Refining a minibinder against a Chryseobacterium DUF3997 protein

The target is a DUF3997 domain-containing protein from Chryseobacterium.

Target sequence: MKNFIYYLCLLFIISCKNNYEEEFISRYSNYDFSNYQGKEIYVRGFSSRNFPIIFLENVQNNNFIRLTINYNKQSKSIIDVEESYPKDSLKKNSKVNVNNQLKKLTTDFIDMNIYYLKVDSLGNIYVKPSAEEYSPVIGKFISEEYRKKIFVKSISLENGWYKEIND

Starting minibinder: DESPEDRLYRALRKEARKVAKELIPGDSKEAKLERWALVRDALKYLEVNNPPTPAAVRRVVEELARQ

Predicted structure:
């Protein structure tokens, strides 16, 4: 009896860990990711109050501008945003005004409960759904040709998503 | 077949992960995410700037961690 219950608990725990990808895919199968096109957004760290610190960046290299978004997860609002220019050390960081687009991008990202989202200039989507340090990125591609080129080794998931396999 | 560039990238990533673990130890969810993000940030910075030695990787990871 006790050993059987122990094995059931282990199977349940393992099953829960494997559901993050499927939960994201199911919840966001009809979401319009086009607002993120050409952008990368990810959790960079946490404040002393354990509020997420989020980087929002353009994918284009020649005008690399980074927004650092300090987010209050209790009030579900942006505390402040700072702009920086990693390619140009002569430009100083500055506070920026928070507009409605930035609010929507940040709020939607938080609501997705993911840790990394990129949509490249072509429209390919990349997501890190698990907090595990080395967990793979999943992707949804505009064509099979791009999937084969970018995720050379992959496992097919639901709704046209793929999990990258790294050796 | 792994190109010399891919081999270099993999070596730089390994060093960045090592330094990130030294600076942000532990197995909490927050520590894991912060290490992952730090390594990604450092490698992106190196890609944009001159490709470096492992020593340069350490310097970049350490500098970015102060932010």
């Amino acid at each position: 009896m006790k050993n059987f219950i122990y094995y059931l608990c282990l199977l349940f725990i393992i099953s829960c860990k494997n559901n993050y990808e499927e939960e994201f895919i199911s919840r966001y199968s009809n979401y319009d990711f086009s607002n993120y096109q050409g952008k990368e957004i990810y959790v960079r760290g946490f404040s002393s109050r354990n509020f997420p610190i989020i980087f929002l960046e353009n994918v284009q290299n020649n005008n690399f501008i980074r927004l650092t978004i300090n987010y209050n997860k209790q009030s579900k609002s942006i505390i402040d945003v700072e702009e920086s220019y990693p390619k140009d050390s002569l430009k100083k960081n500055s506070k920026v005004n928070v507009n409605n687009q930035l609010k929507k991008l940040t709020t939607d990202f938080i609501d997705m409960n993911i840790y990394y989202l990129k949509v490249d200039s072509l429209g390919n989507i990349y997501v890190k759904p698990s907090a595990e340090e080395y967990s793979p990125v999943i992707g949804k591609f505009i064509s099979e040709e791009y999937r084969k080129k970018i995720f050379v080794k992959s496992i097919s998931l639901e709704n046209g998503w793929y999990k990258e396999i790294n050796d | 077949d792994e190109s010399p560039e891919d081999r270099l990238y993999r070596a730089l990533r390994k060093e960045a992960r090592k330094v990130a673990k030294e600076l942000i130890p532990g197995d909490s969810k927050e520590a894991k995410l912060e290490r992952w993000a730090l390594v990604r940030d450092a490698l992106k910075y190196l890609e944009v700037n001159n490709p470096p030695t492992p020593a340069a990787v350490r310097r970049v990871v350490e500098e970015l961690a102060r932010q």

All structures and binding changes described here come from computer prediction, and none has been measured in the lab.

The first variant changes the binder's Arg17 to His, Lys44 to Arg and Leu64 to Lys. Arg17 rests against the target's Tyr134, Lys44 forms salt bridges with its Glu40 and Glu57 and packs on its Phe64, and the backbone of Leu64 hydrogen bonds to its Arg44. This combination is predicted to diminish binding sharply. No reliable bound arrangement emerges, so there are no new contacts to examine and the loss cannot be assigned to one substitution. The starting design remains the current lead.

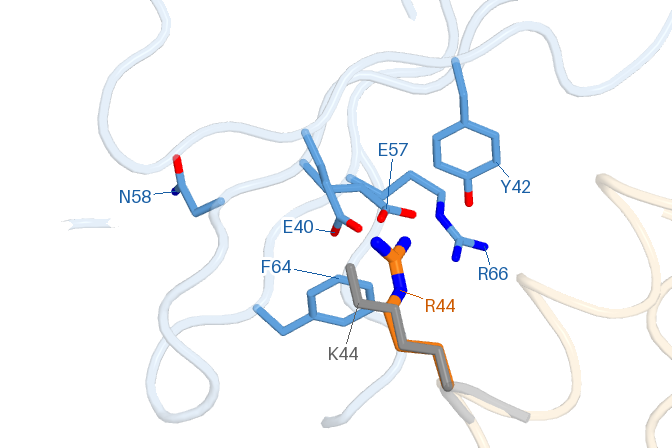
Lys44 to Arg, overlaid on the earlier pose near the target's Glu40, Glu57, Phe64 and Arg66, with the old side chain in gray, the new one in orange and target residues in blue. Only one of the repeated predictions is pictured each time, with dashes for its possible hydrogen bonds; the description keeps to bonds found in a majority of the models.

Next comes Leu64 to Ala alone, in the binder's third helix, where the backbone bonds to the target's Arg44. The variant is predicted to bind worse and is set aside. Its placement on the target is uncertain. Alanine can make the same backbone bond, so that contact does not explain the result.

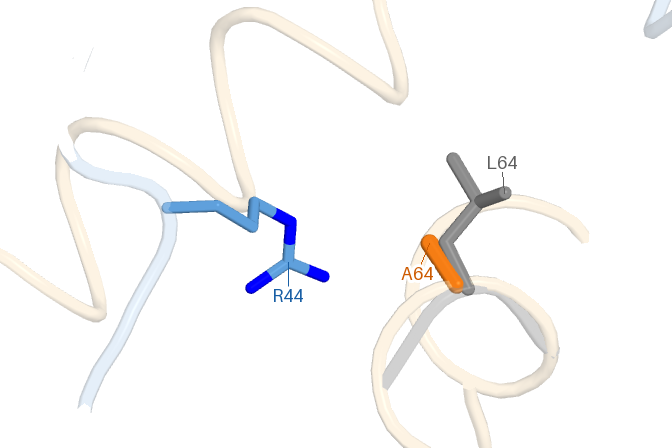
Leu64 to Ala, overlaid on the earlier pose beside the target's Arg44.

Glu34 to Ser shortens a side chain in the binder's second helix that lies against the target's Gly45. The modelled interface deteriorates, and the substitution is dropped. Serine only grazes the target's Arg44, and although the binder's Lys29 gains a contact with the target's Phe46, its Trp36, Leu38 and Lys44 all lose packing. Glycine leaves room on a protein surface, which serine is probably too short to fill.

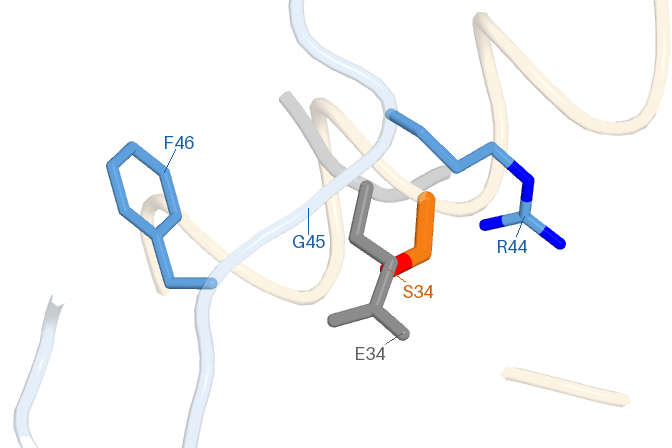
Glu34 to Ser, with the target's Arg44, Gly45 and Phe46.

Ala65 to Phe puts a large ring in the binder's third helix, at a position that just brushes the target's Arg44. Predicted binding is essentially unchanged, and the current lead stays. The ring finds no lasting partner, and the binder's Val48 slips off the target's Lys87. Added hydrophobic bulk seems to offer little without a surface to cover.

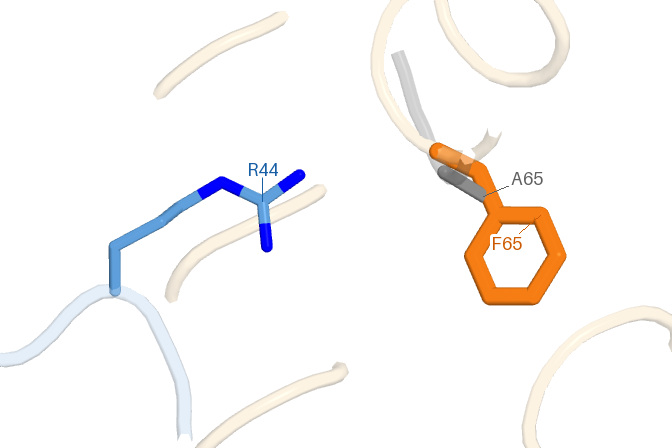
Ala65 to Phe, near the target's Arg44.

Another variant combines Arg17 to Ile, Trp36 to Glu and Arg40 to Lys. The binder's Arg17 touches the target's Tyr134, while Trp36 sits among the target's Tyr42, Tyr116, Lys128 and Glu133. Arg40 pairs with the target's Glu40, hydrogen bonds to its Tyr42 and packs on both Tyr42 and Tyr116. The variant is predicted to bind far worse and is discarded. No dependable pose is found. Replacing a broad aromatic ring with an acid near the target's Glu133 is a plausible cause, but it is not tested separately.

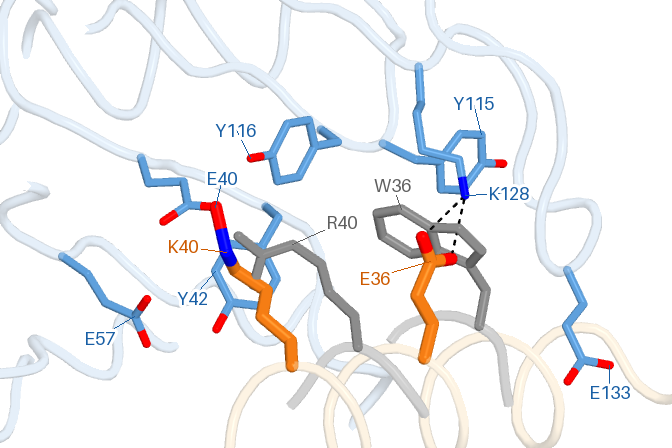
Trp36 to Glu and Arg40 to Lys, with target residues including Glu40, Tyr42, Tyr116, Lys128 and Glu133.

Gln67 to Tyr alters the binder's last residue, which has no stable contact with the target. This substitution is predicted to boost binding, and the variant becomes the current lead. The tyrosine settles against the target's Arg44, Ile53 and Phe55, and the binder's Tyr45 now packs on the target's Phe64 and Pro86. An aromatic ring suits both nonpolar side chains and the flat face of arginine, so it likely anchors a previously loose chain end.

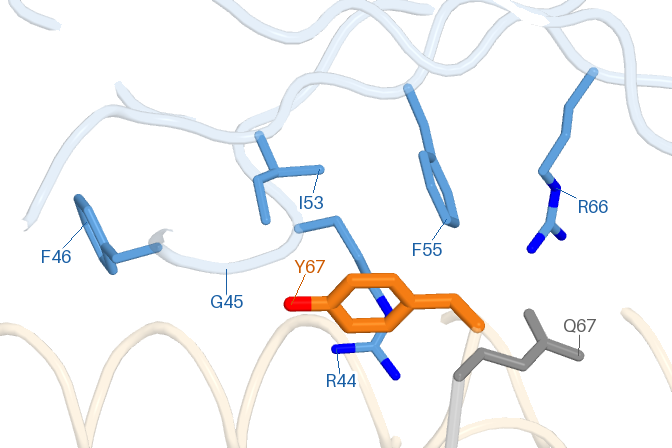
Gln67 to Tyr, with target residues including Arg44, Ile53 and Phe55.

On this background, the binder receives Lys29 to Glu, Glu30 to Asp and Asn50 to Val. Lys29 hydrogen bonds to the target's Tyr115 and packs on that ring and on Ala131, Glu30 leans on the target's Phe46, and the binder's Asn50 lies in a loop without a regular partner. The modelled interface deteriorates severely, so none of these is kept. The complex cannot be placed with confidence. Reversing one charge and shortening the adjacent side chain may unsettle this end of the helix, though the individual effects are unknown.

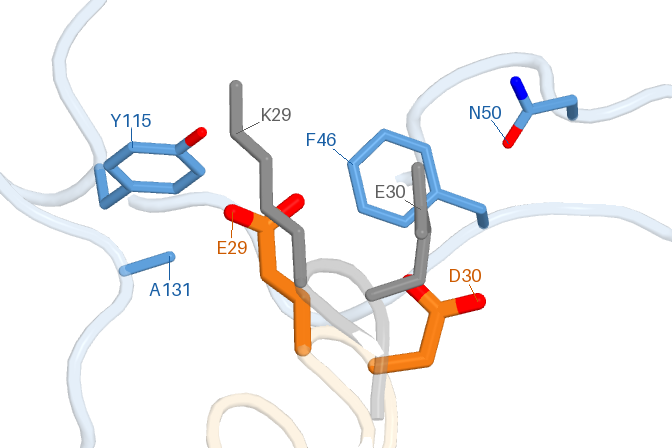
Lys29 to Glu and Glu30 to Asp, with the target's Phe46, Asn50, Tyr115 and Ala131.

Pro54 to Ile changes a residue in the binder's third helix that makes no consistent contact with the target. The variant is predicted to bind better and takes over as the current lead, carrying Ile54 and Tyr67. Isoleucine makes no steady contact either, so the interface offers no explanation. An indirect effect on the binder's own packing is possible.

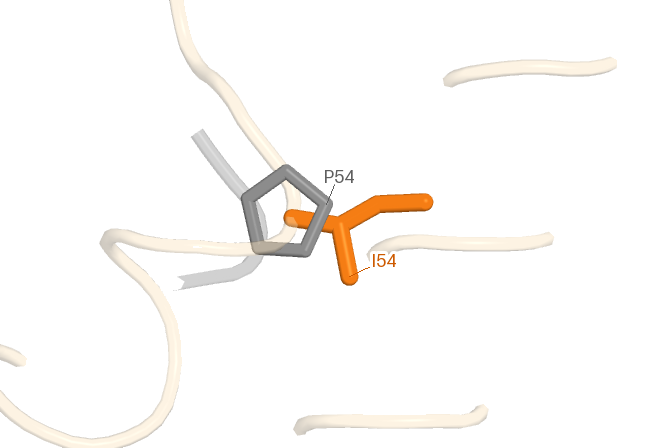
Pro54 to Ile, with no target residue close enough to be drawn.

The binder's Arg35, in the second helix, lies along the target's Glu133 and forms a salt bridge with it. Changing Arg35 to Ser is predicted to diminish binding greatly, and arginine stays. Serine no longer holds any contact with the target. It has neither the reach nor the positive charge of arginine, and both probably matter beside this acidic loop.

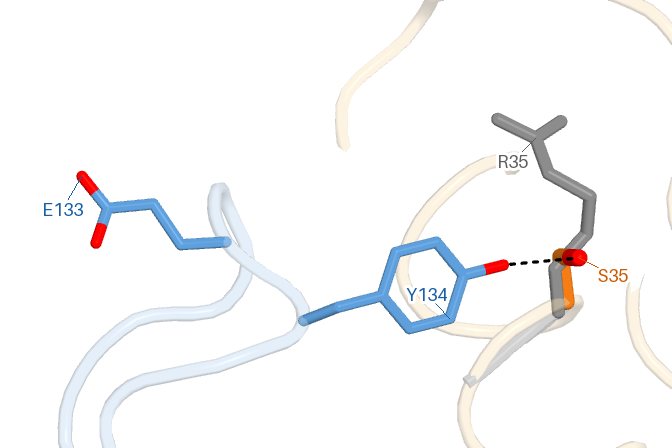
Arg35 to Ser, with the target's Glu133 and Tyr134.

Asp41 to Met replaces a binder acid that forms salt bridges with the target's Arg44 and Arg66 but also sits close to the like charge of its Glu57. Predicted binding weakens, leaving the current lead in place. Methionine packs on the target's Arg44 and Phe55, and the binder's Tyr67 picks up the target's Arg66. However, the salt bridges are gone, and the binder's Leu38 and Leu64 lose their hold on the target's Arg44. Pairing with the arginines appears to be worth more than avoiding the nearby glutamate.

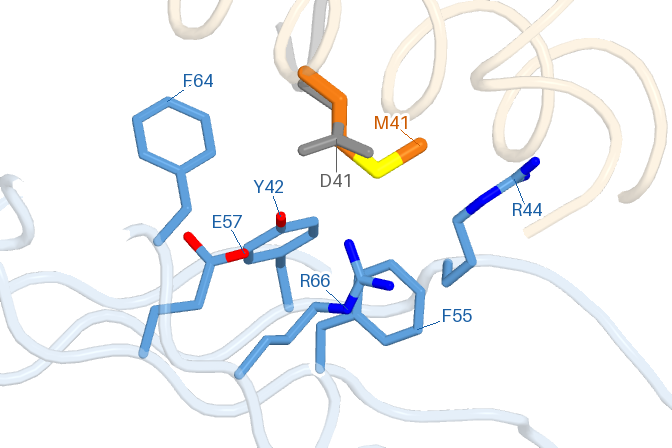
Asp41 to Met, with target residues including Arg44, Phe55, Glu57 and Arg66.

The next variant brings together Glu34 to Lys, Arg40 to Lys and Asp41 to Val in the binder. In the current lead, Glu34 covers the target's Gly45 and Phe46 and hydrogen bonds to the Phe46 backbone. Arg40 forms a salt bridge with the target's Glu40 and a hydrogen bond with its Tyr116, and Asp41 pairs with its Arg44 and Arg66. The variant is predicted to bind worse and is not retained. Lys40 preserves the salt bridge, but Lys34 puts a positive charge beside the target's Arg44, and Val41 merely packs on the target's Phe64. The binder's Ala37 and Leu38 also come away from that arginine. Losing acids around a basic patch is a likely contributor, consistent with the single substitutions at 34 and 41.

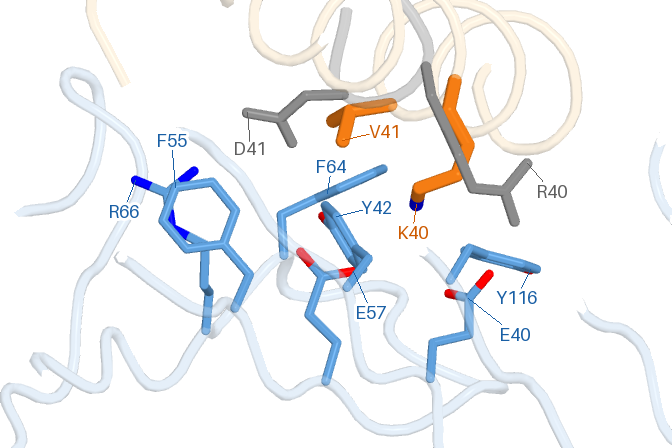
Arg40 to Lys and Asp41 to Val, with target residues including Glu40, Tyr42, Phe64, Arg66 and Tyr116.

Glu30 to Arg, Leu33 to Lys and Arg35 to Leu all fall in the binder's second helix. Glu30 touches the target's Phe46, Leu33 nestles against its Val43, Phe46 and Tyr115, and Arg35 pairs with its Glu133. Together they are predicted to diminish binding drastically, and the current lead is unchanged. The prediction settles on no trustworthy pose. Loss of Arg35 was already costly on its own, and a charge in the nonpolar site of Leu33 may add to the damage.

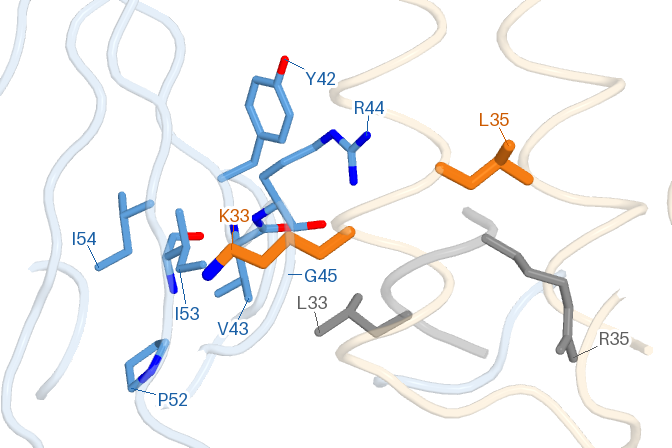
Leu33 to Lys and Arg35 to Leu, overlaid on the earlier pose, with target residues including Tyr42, Val43, Arg44 and Gly45.

Lys29 to Val replaces the binder side chain that packs on the target's Tyr115 and Ala131 and hydrogen bonds to the tyrosine. The modelled interface deteriorates markedly, so lysine is kept. Valine makes only glancing contact with the target's Phe46 and Ala131. The binder's Glu30, Glu34 and Arg35 lose packing as well, though its Tyr67 reaches the target's Tyr85. Lysine's long stem and hydrogen-bonding tip probably help seat this whole stretch of helix.

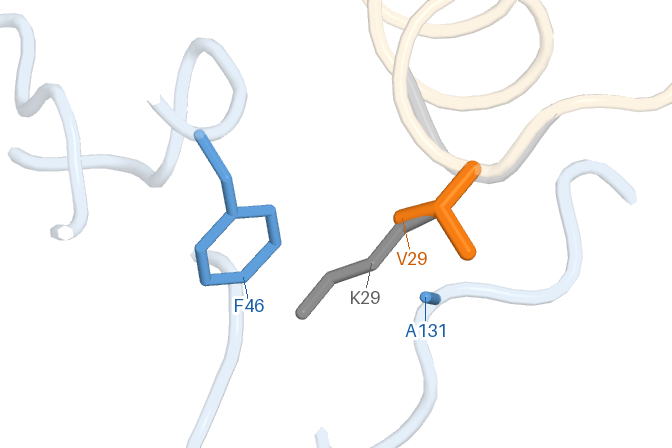
Lys29 to Val, with the old binder overlaid on the new pose near the target's Phe46 and Ala131.

Asn49 to Asp adds a negative charge to a binder loop residue that hydrogen bonds to the target's Lys87. The variant is predicted to bind about as well as the current lead and is not adopted. The hydrogen bond becomes a salt bridge, and the binder's Val48 gains contact with the target's Asn62. At the rim of an interface, water competes for charged groups, which may be why the exchange brings no clear gain.

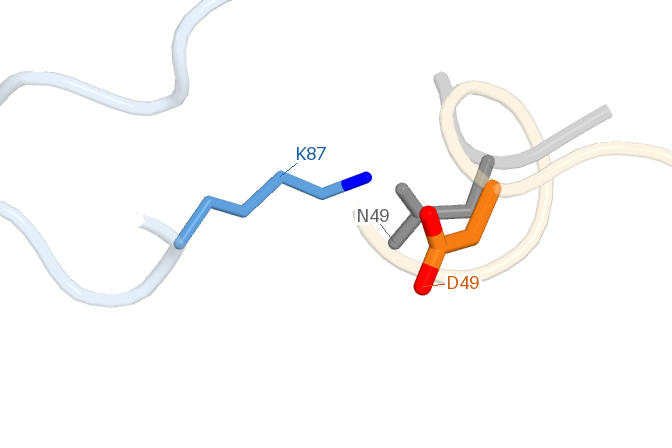
Asn49 to Asp, beside the target's Lys87.

A further variant makes the binder substitutions Arg40 to Phe, Leu64 to Ala and Tyr67 to Gln. Arg40 engages the target's Glu40 and Tyr116, Leu64 bonds through its backbone to the target's Arg44, and Tyr67 rests on the target's Phe55. The set is predicted to diminish binding and is left behind. Phe40 packs on the target's Glu40, Tyr42 and Tyr116 but makes no polar bonds, Ala64 keeps the backbone bond, and Gln67 trades ring packing for a hydrogen bond to the target's Arg66. Undoing the earlier tyrosine gain probably contributes, though the other substitutions may too.

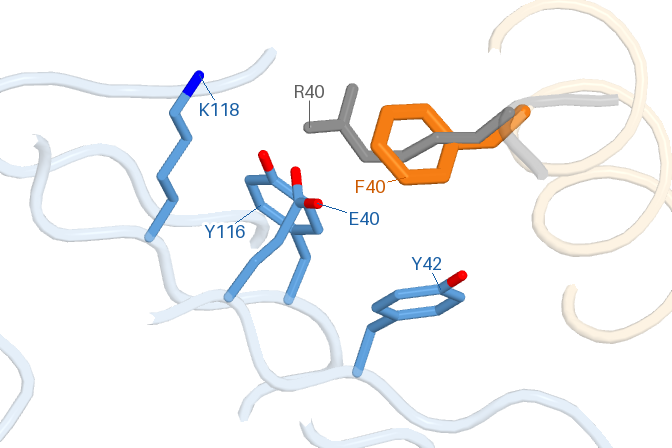
Arg40 to Phe, with the target's Glu40, Tyr42, Tyr116 and Lys118.

Lys32 to Met removes the charge from a binder residue that forms a salt bridge with the target's Glu132 and packs on its Glu133. The variant is predicted to bind much worse, and Lys32 stays. Methionine still touches both glutamates but cannot pair with either. The binder's Glu34 shifts from the target's Gly45 into a salt bridge with its Arg44, while the binder's Trp36 and Ala37 lose packing. Since methionine is similar to lysine in size, the missing charge is the likely cause.

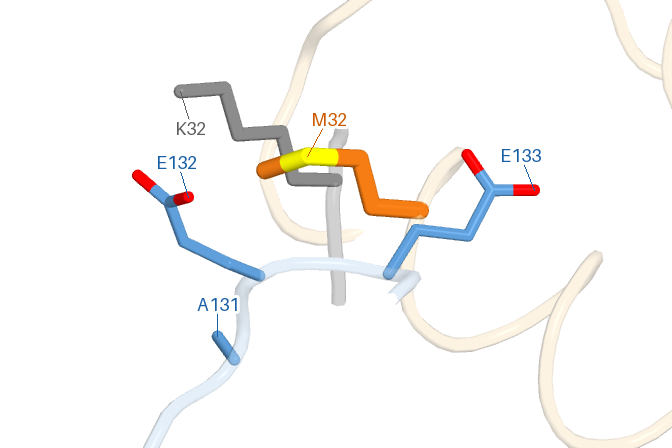
Lys32 to Met, with the target's Ala131, Glu132 and Glu133.

Arg40 to His, Val48 to Glu and Leu64 to Ala are then made together in the binder. Arg40 bonds to the target's Glu40 and Tyr116, Val48 lightly brushes its Asn61, Asn62, Phe64 and Lys87, and the Leu64 backbone bonds to its Arg44. The modelled interface improves, making this the current lead. His40 hydrogen bonds to the target's Glu40 and packs on its Tyr42 and Tyr116, Glu48 packs on its Lys87, and Ala64 retains the backbone bond. The binder's Lys44 leaves the target's Phe64 and hydrogen bonds to its Tyr42, at the price of nearing the positive Arg66, which now bonds to the binder's Tyr45. Histidine may suit the site by combining a ring with a polar bond, but no substitution can be credited individually. Ala64 was unfavorable alone in the starting design, so it may simply be tolerated here.

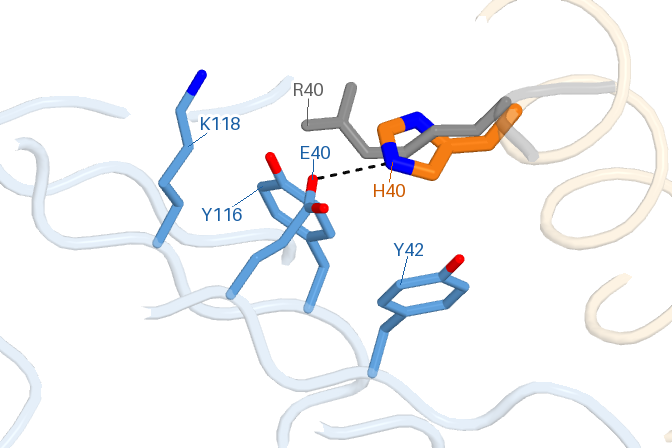
Arg40 to His, with the target's Glu40, Tyr42, Tyr116 and Lys118.

This variant is the best design overall, with a confidently modelled interface and far better predicted binding than the start. It carries Arg40 to His, Val48 to Glu, Pro54 to Ile, Leu64 to Ala and Gln67 to Tyr.

Final minibinder: DESPEDRLYRALRKEARKVAKELIPGDSKEAKLERWALVHDALKYLEENNPPTIAAVRRVVEEAARY

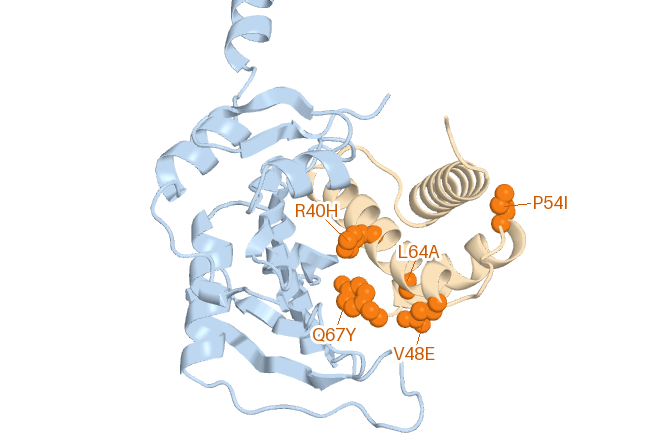
The whole final complex, with the target in pale blue, the binder in pale orange and the side chains that differ from the start as orange spheres.

The predictions favor a binder whose second helix lies across the target's strands and matches the charges on either side. Binder positions 32 and 35 call for long, positive side chains facing the target's Glu132 and Glu133, and position 29 for a lysine reaching its Tyr115. Asp41 suits the target's Arg44 and Arg66, and Glu34 suits the surface at its Gly45. Leu33 and Trp36 supply central nonpolar packing and Lys44 pairs with the target's Glu40 and Glu57, although these were only changed in combinations.

Around that core, the predictions favor tyrosine at binder position 67, against the target's Arg44, Ile53 and Phe55, and isoleucine at 54 for reasons the contacts do not reveal. His40 and Glu48 are supported only as part of a set with Ala64. Extra bulk at 65 and an acid at 49 make little predicted difference. The changes to avoid are shortening the side chains at 29, 34 or 35 and trading the salt bridges at 32 or 41 for nonpolar packing.